Shaping a helical minibinder against a VapC family toxin

A tryptophan stood on one of the target's helices, offering a broad aromatic face and a ring NH able to donate a hydrogen bond. It belonged to a type II toxin-antitoxin system VapC family toxin from an Acidobacteriota bacterium, and our binder was an 85-residue miniprotein. Every structure and binding effect here came from computation, not measurement.

The target sequence: MRILLDTHVLIWYLEGNQGLSRTNRQKIVDPDNEIFFSLAGFWEIAIKAGTNKLKISRSLSEILQQLSAQSIQVLNIQPGHILQLATLPFHHRDPFDRMMIAQAQVEFLPVLTHDSAFADYGIKLI

The starting binder: MSEEQLDRALDELSELFQAMIDFAEANRSDLFIDSFVEFYRALNEFFDIVIEELRRRGGTRLARRFEDRRREMAERVERLRRRRR

Here is the predicted structure of the unmutated complex.
């Protein structure tokens, strides 16, 4: 199964936070699953951690090392993703979430998230 | 895509661009610069597609808005590159 992680799920996973359920943690560690994280999410962490809008305990360099060590693939932003973003209905205002949703739509990736607002875009949620 | 959708997209992408380049400038590491350059390349290709489509449809006012914004972005990126250490 291919799975795109939202930003909070990734942070909870890497930090061992109990906000991530045991069932969802098992999906991430399952070697039969391909786990993805968006470049937009990485930028979200960088920008929001610097303004205290996102709590993280790790440096950005540590996060990137952990992504590689955990075989979590980084999805780069492609022109097709930007085109899709331009078409999205305006259900919420966070451009990082909207880019991530656009990528999920283009790449046909189910999203593992606790943000119910993602459901408004017709993508598969886990 | 309607012109309203493209106007909104231009504003949103401009906000993303500004936030990312401001952060990359303040935190000058190869990691942030390289990641931003990849996003910028994708953004430029998107501008090529949209400007071509708008000109074909006769949407010259909106095409000019996209062209002006791309020019402003290019000037900002050039200043970022010139401040290397």
């Amino acid at each position: 199964m291919r799975i795109l992680l939202d930003t909070h799920v990734l942070i909870w996973y890497l930090e061992g936070n109990q906000g991530l359920s045991r069932t969802n943690r098992q999906k991430i560690v399952d070697p039969d699953n391909e786990i993805f994280f968006s470049l937009a999410g990485f930028w979200e962490i960088a920008i929001k951690a610097g303004t205290n809008k996102l709590k993280i305990s790790r440096s950005l360099s540590e996060i990137l090392q952990q992504l590689s060590a955990q075989s979590i693939q980084v999805l780069n932003i492609q022109p097709g993703h930007i085109l899709q973003l331009a078409t999205l209905p305006f259900h919420h205002r966070d451009p990082f979430d909207r880019m991530m949703i656009a990528q999920a739509q283009v790449e046909f990736l189910p999203v593992l998230t606790h943000d119910s607002a993602f459901a408004d875009y017709g993508i598969k949620l886990i | 895509m309607s012109e309203e959708q493209l106007d909104r997209a231009l504003d949103e992408l401009s906000e993303l661009f500004q936030a990312m380049i401001d952060f990359a400038e303040a935190n000058r590491s190869d990691l942030f610069i390289d990641s931003f350059v990849e996003f910028y390349r994708a953004l430029n290709e998107f501008f090529d597609i949209v400007i071509e489509e708008l000109r074909r449809r006769g949407g010259t006012r909106l095409a000019r808005r996209f062209e002006d914004r791309r020019r402003e972005m290019a000037e900002r990126v050039e200043r970022l590159r010139r401040r290397r250490r």

That tryptophan was W43. The binder's first two helices lay across a mostly nonpolar target surface running from L60 and L64, past W43 and I82, to F90 and R98. Each round mutated the working design, the best one so far, and was compared with it.

1. E12D+F46H came out far behind in the prediction, with no reliable binding pose. In the binder's first helix, E12 had formed a salt bridge with the target's R98; in the second, F46 had covered the target's I82, L83 and A86. A shorter acid and a more polar ring could each have been costly.

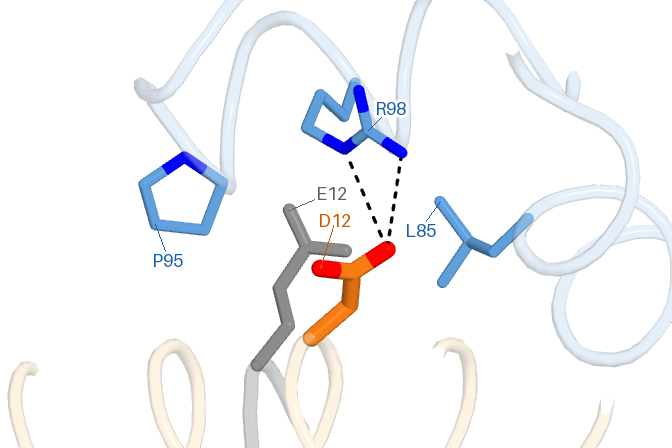
E12D near the target's L85, P95 and R98, with the old side chain gray, the new one orange and target residues blue. In every panel, a dashed line is a polar contact in that particular model; only those that persist from model to model count as bonds in the text.

2. F39Y+E45R also fell far behind, and the binder found no convincing placement. Its F39 had rested against the target's I77, and its E45 against P79. The added hydroxyl may have lacked room or a partner, but the charge reversal could equally have been responsible.

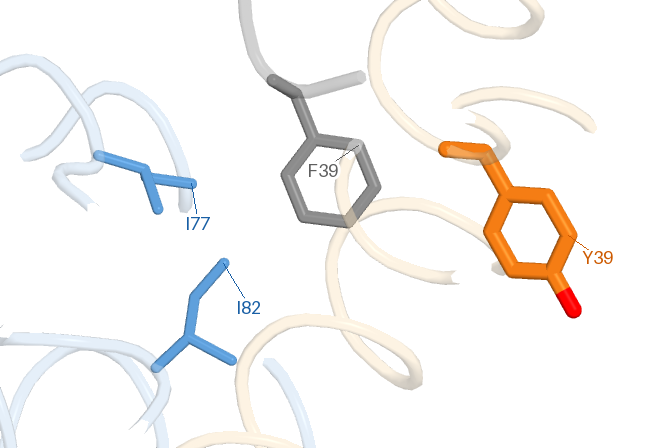
F39Y beside the target's I77 and I82, with the variant overlaid on the earlier design's pose.

3. With F32G+A42N, the prediction put the binder far behind and left its position uncertain. The binder's F32 had nestled among the target's F42, W43, A46 and L60, while its A42 had met Q78 and P79. Glycine removed that ring entirely and tends to loosen helices, making it the likelier culprit.

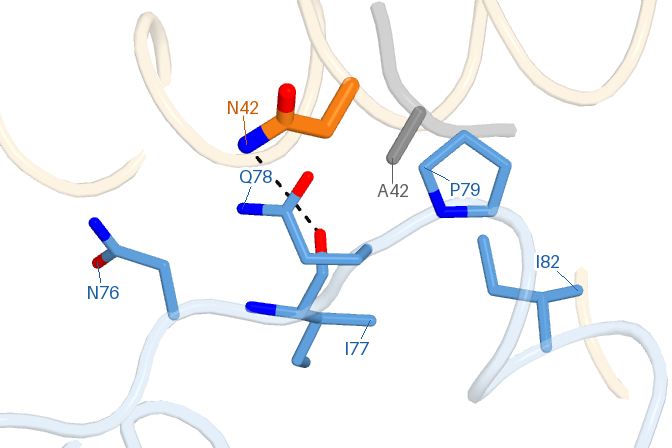
A42N near the target's N76, I77, Q78, P79 and I82.

4. E12D+F32L came out behind. The aspartate kept the salt bridge to the target's R98 but no longer lay against L85 or P95. The leucine still reached the target's W43 and L60, but not F42 or A46. Although the binder's L13 picked up L85, both smaller side chains covered less surface, which plausibly explained the setback.

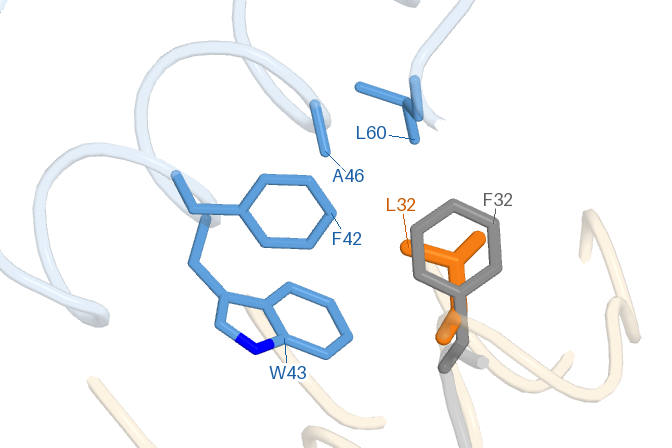
F32L among the target's F42, W43, A46 and L60.

5. A9S+E38N+A42Q finished behind in the prediction. The binder's S9 met the target's A86 as alanine had, N38 gave up a glancing touch on N76, and Q42 kept P79 but lost Q78. The polar groups made no new hydrogen bonds to the target, perhaps leaving nothing to repay those losses. The starting binder remained the working design.

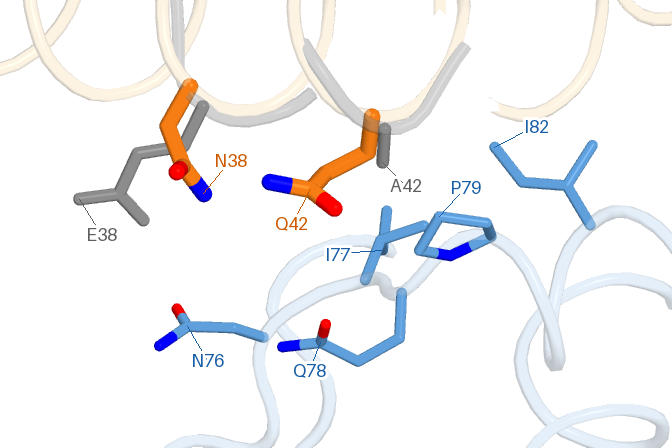
A42Q and E38N near the target's N76, I77, Q78, P79 and I82.

6. R8F+A42S came out ahead in the prediction. The binder's F8 lay against the target's F90, as arginine had, now pairing two aromatic rings. Its S42 kept Q78 and P79 and added a hydrogen bond to the backbone of I77, a natural job for a small hydroxyl beside a loop. Either mutation could have helped, and both entered the working design.

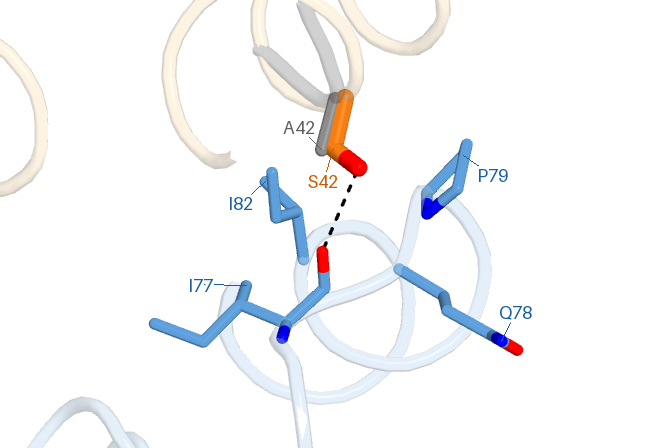
A42S beside the target's I77, Q78, P79 and I82.

7. S35T+E45V moved ahead as well. In the binder's second helix, threonine preserved serine's hydrogen bond to the target's W43 and, with its extra methyl, gained contact with L39. Valine replaced a charged side chain against the target's nonpolar P79. Both looked like better matches to an oily surface, and they were carried forward together.

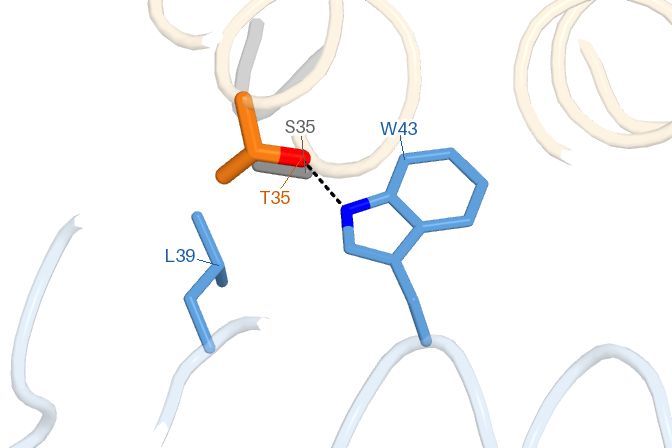
S35T with the target's L39 and W43.

8. L16F+M20W+T35Q landed far behind in the prediction. The binder's F16 reached the target's A40, W43 and M99 but left P95, while its W20 spread from W43 onto L39 and I77. Q35 traded the hydrogen bond to W43 for one to the target's N76. Elsewhere, the binder's E12 lost L85 and its F23 shifted from I47 to L60, suggesting that the added bulk had displaced the helices.

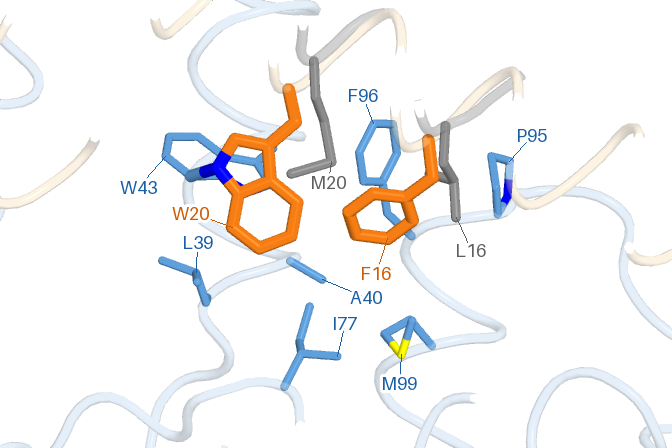
L16F and M20W among the target's L39, A40, W43, I77, P95, F96 and M99.

9. For A19F+F32W+F39V, the outcome was far behind, without a dependable pose. The binder's A19 had only brushed the target's I47, F32 had sat between W43 and L60, and F39 had covered I77. Enlarging two side chains and shrinking the third may have caused both crowding and a gap.

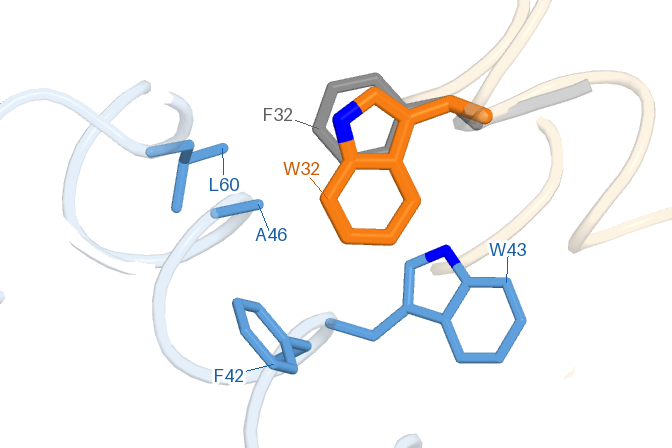
F32W among the target's F42, W43, A46 and L60.

10. A24V+S42W came out far behind. Valine turned a faint touch on the target's W43 into a steady contact, and tryptophan retained serine's partners, including the hydrogen bond to the I77 backbone. However, the binder's L43 lost the target's I82. The large ring may have propped the second helix away, though the contacts explained little of so large a drop.

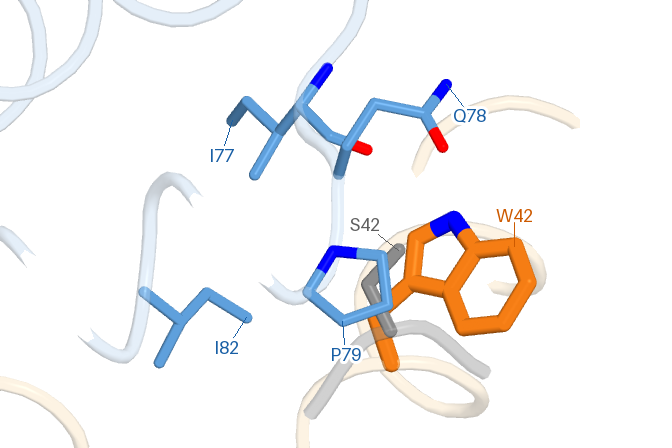
S42W beside the target's I77, Q78, P79 and I82.

11. M1Y+V45Y+F46M trailed far behind in the prediction. At the binder's tip, Y1 kept the target's T87 and exchanged A86 for L83, while Y45 stayed on P79. M46 held I82 and L83 but lost A86, and the binder's I49 came off L83. Coverage of this target helix had thinned, possibly because methionine could not replace a broad, flat ring.

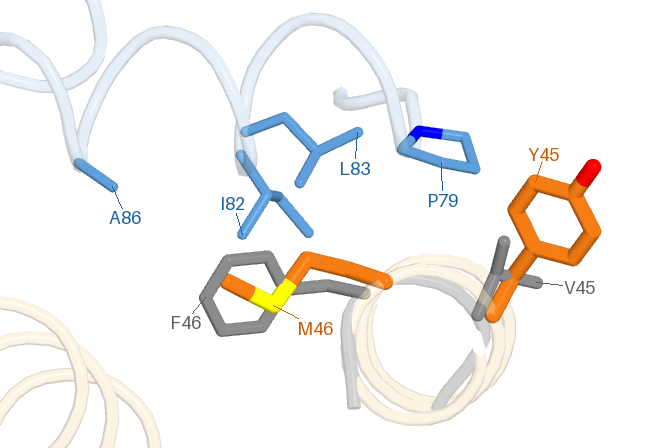
F46M and V45Y against the target's P79, I82, L83 and A86.

12. The prediction placed E4R+F36W far behind. The binder's R4 settled against the target's F90, which glutamate had only grazed, and W36 met the target's W43 as phenylalanine had. The binder's F23 even gained L60. These contacts did not account for the result.

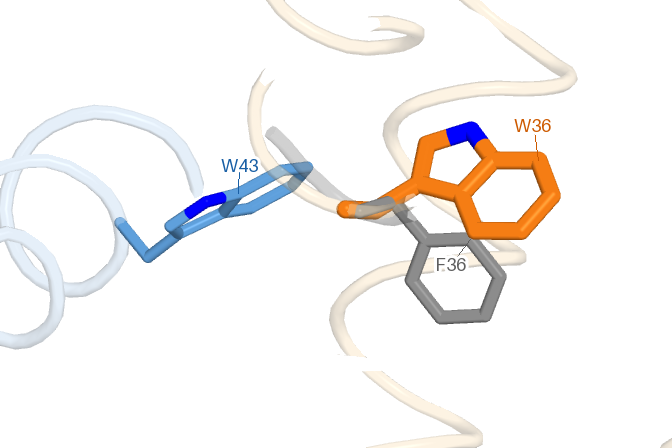
F36W against the target's W43.

13. E15R+F23M+L43F ended far behind, with no trustworthy pose. The binder's E15 had skimmed the target's P95, F23 had spanned W43, A46 and I47, and L43 had touched I82. Losing the ring at 23, crowding I82, or bringing positive charge toward the target's R98 could each have contributed.

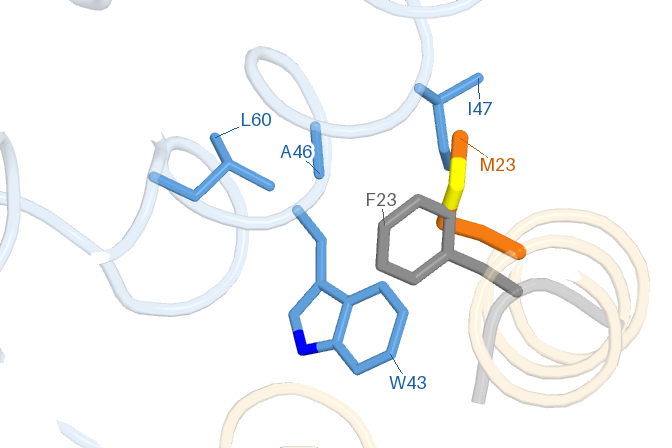
F23M near the target's W43, A46, I47 and L60.

14. E12D+F23L came out far behind in the prediction. As in round 4, aspartate kept the bridge to the target's R98 while losing L85 and P95, though the binder's E15 now reached P95. Leucine retained the target's W43, A46 and I47, perhaps covering them less fully than a ring. The repeated pattern suggested that glutamate's length mattered alongside its charge.

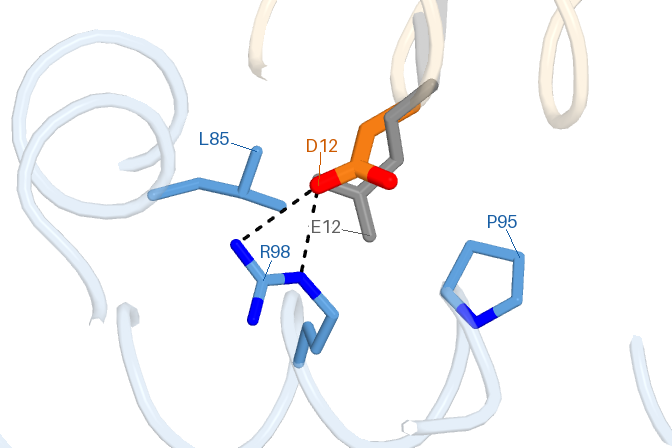
E12D with the target's L85, P95 and R98.

15. L16Y+F39A dropped far behind and yielded no settled placement. The binder's L16 had lain against the target's P95 and F96, and its F39 against I77. Tyrosine brought a rigid ring and a hydroxyl into a nonpolar spot, while alanine probably left I77 uncovered.

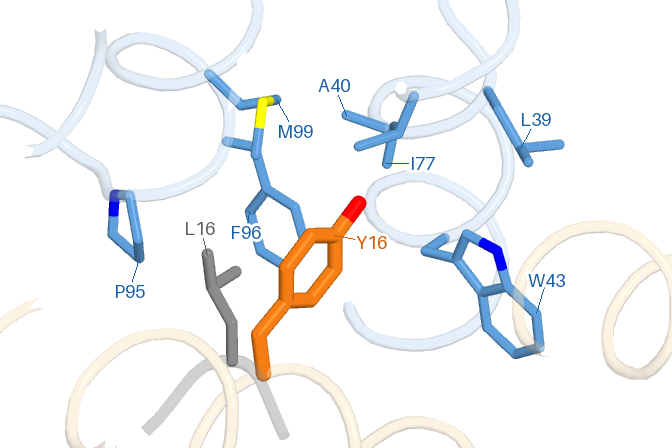
L16Y among the target's L39, A40, W43, I77, P95, F96 and M99.

16. M20W+I49L was far behind in the prediction. The binder's tryptophan extended beyond the target's W43 to A40, I47, I77 and F96, while its L49 nearly lost the L83 contact that isoleucine had held. As in round 8, a wider footprint at 20 accompanied a poorer result, hinting at overfilling, although tryptophan was never tested alone.

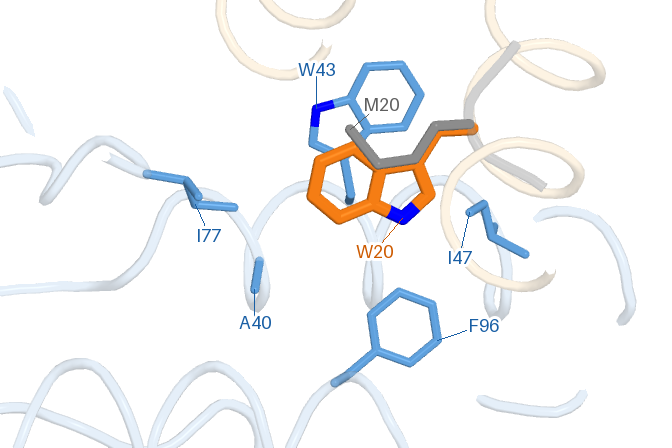
M20W among the target's A40, W43, I47, I77 and F96.

17. E12R+F23V+S42A fell far behind, its pose unresolved. Arginine replaced the acid that had paired with the target's R98, inviting repulsion. Valine shrank the binder's cover over the target's W43, A46 and I47, and alanine removed the hydroxyl that had bonded to the I77 backbone. Any of these could have mattered.

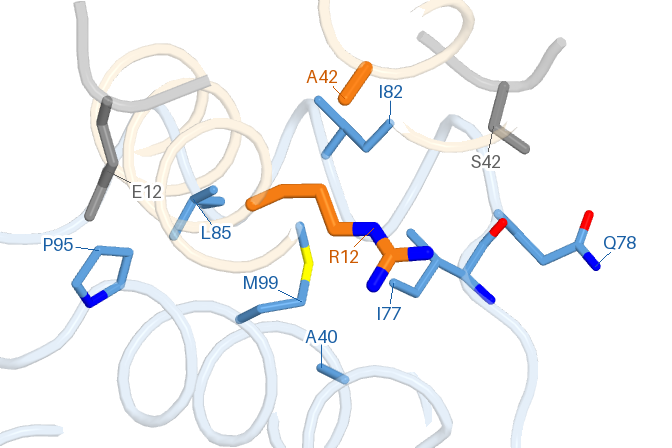
E12R and S42A near the target's I77, Q78, I82, L85 and P95, with the variant overlaid on the earlier design's pose.

18. E15R+F46D likewise came out far behind, with no credible pose. Arginine again replaced the acid near the target's P95, and aspartate replaced the ring on I82, L83 and A86. Burying a charge against such nonpolar residues is usually expensive, so the aspartate was a strong suspect. The working design was still that of round 7.

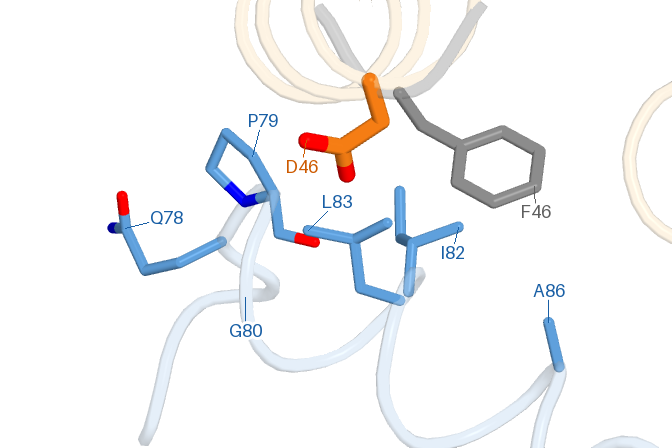
F46D near the target's P79, I82, L83 and A86, with the variant overlaid on the earlier design's pose.

19. L16M+L31F+E53Q came out ahead in the prediction. The binder's M16 kept the target's P95 and F96 and added M99, perhaps because a flexible chain fitted where rings had not. Nearby, the binder's E15 gained P95 and its M20 gained F96. F31 offered a broader face to leucine's old partners, the target's F42 and L64, while position 53 made no lasting contact before or after. All three were kept, with no way to divide the credit.

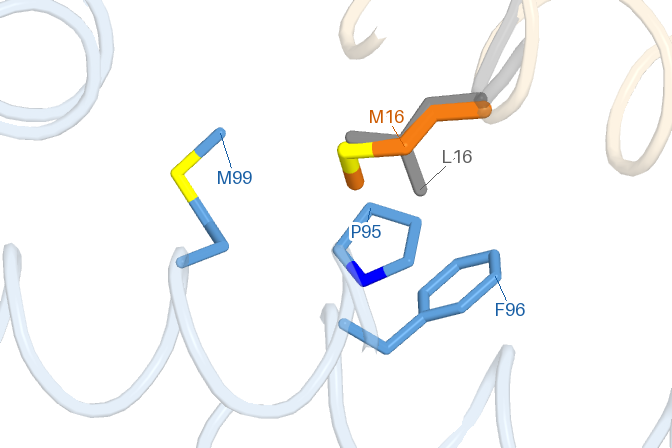
L16M against the target's P95, F96 and M99.

That design was the best overall. It carried R8F+L16M+L31F+S35T+A42S+E45V+E53Q and came out far ahead of the start, with a confidently predicted interface.

The final binder: MSEEQLDFALDELSEMFQAMIDFAEANRSDFFIDTFVEFYRSLNVFFDIVIEQLRRRGGTRLARRFEDRRREMAERVERLRRRRR

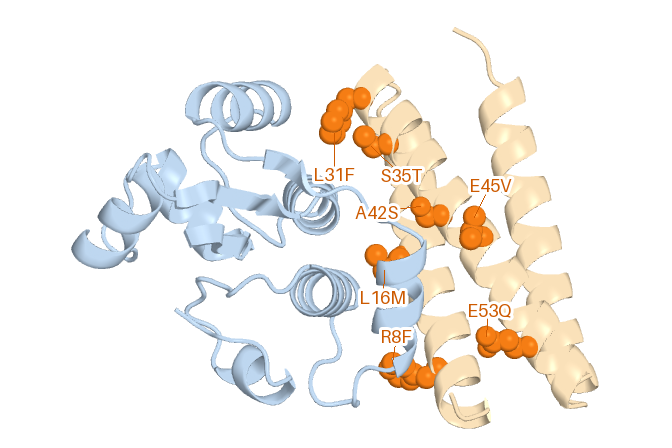
The whole final complex, with the target pale blue, the binder pale orange and side chains that differ from the start as orange spheres.

What did this target want? Mutations always came in groups, so preferences at single positions remained inferences. Around the target's W43, the predictions favored phenylalanines at binder positions 23, 32 and 36, a flexible methionine at 20, and a threonine at 35 that hydrogen-bonded to W43 while touching L39. They also favored phenylalanine at 8 against the target's F90, at 31 against F42 and L64, at 39 against I77, and at 46 across I82, L83 and A86.

Around those rings, the favored binder had a full-length glutamate at 12 for the target's R98, methionine at 16 for P95, F96 and M99, and a small serine at 42 for the I77 backbone. Valine at 45 and isoleucine at 49 covered the target's P79 and L83.

The predictions disfavored designs that shrank or replaced the binder's original phenylalanines, put polar groups at 46, shortened or reversed the acid at 12, or added large rings at 16, 20 or 42. Extra contacts alone were a poor guide, and the designs that came out ahead kept their existing partners while adding a few close by.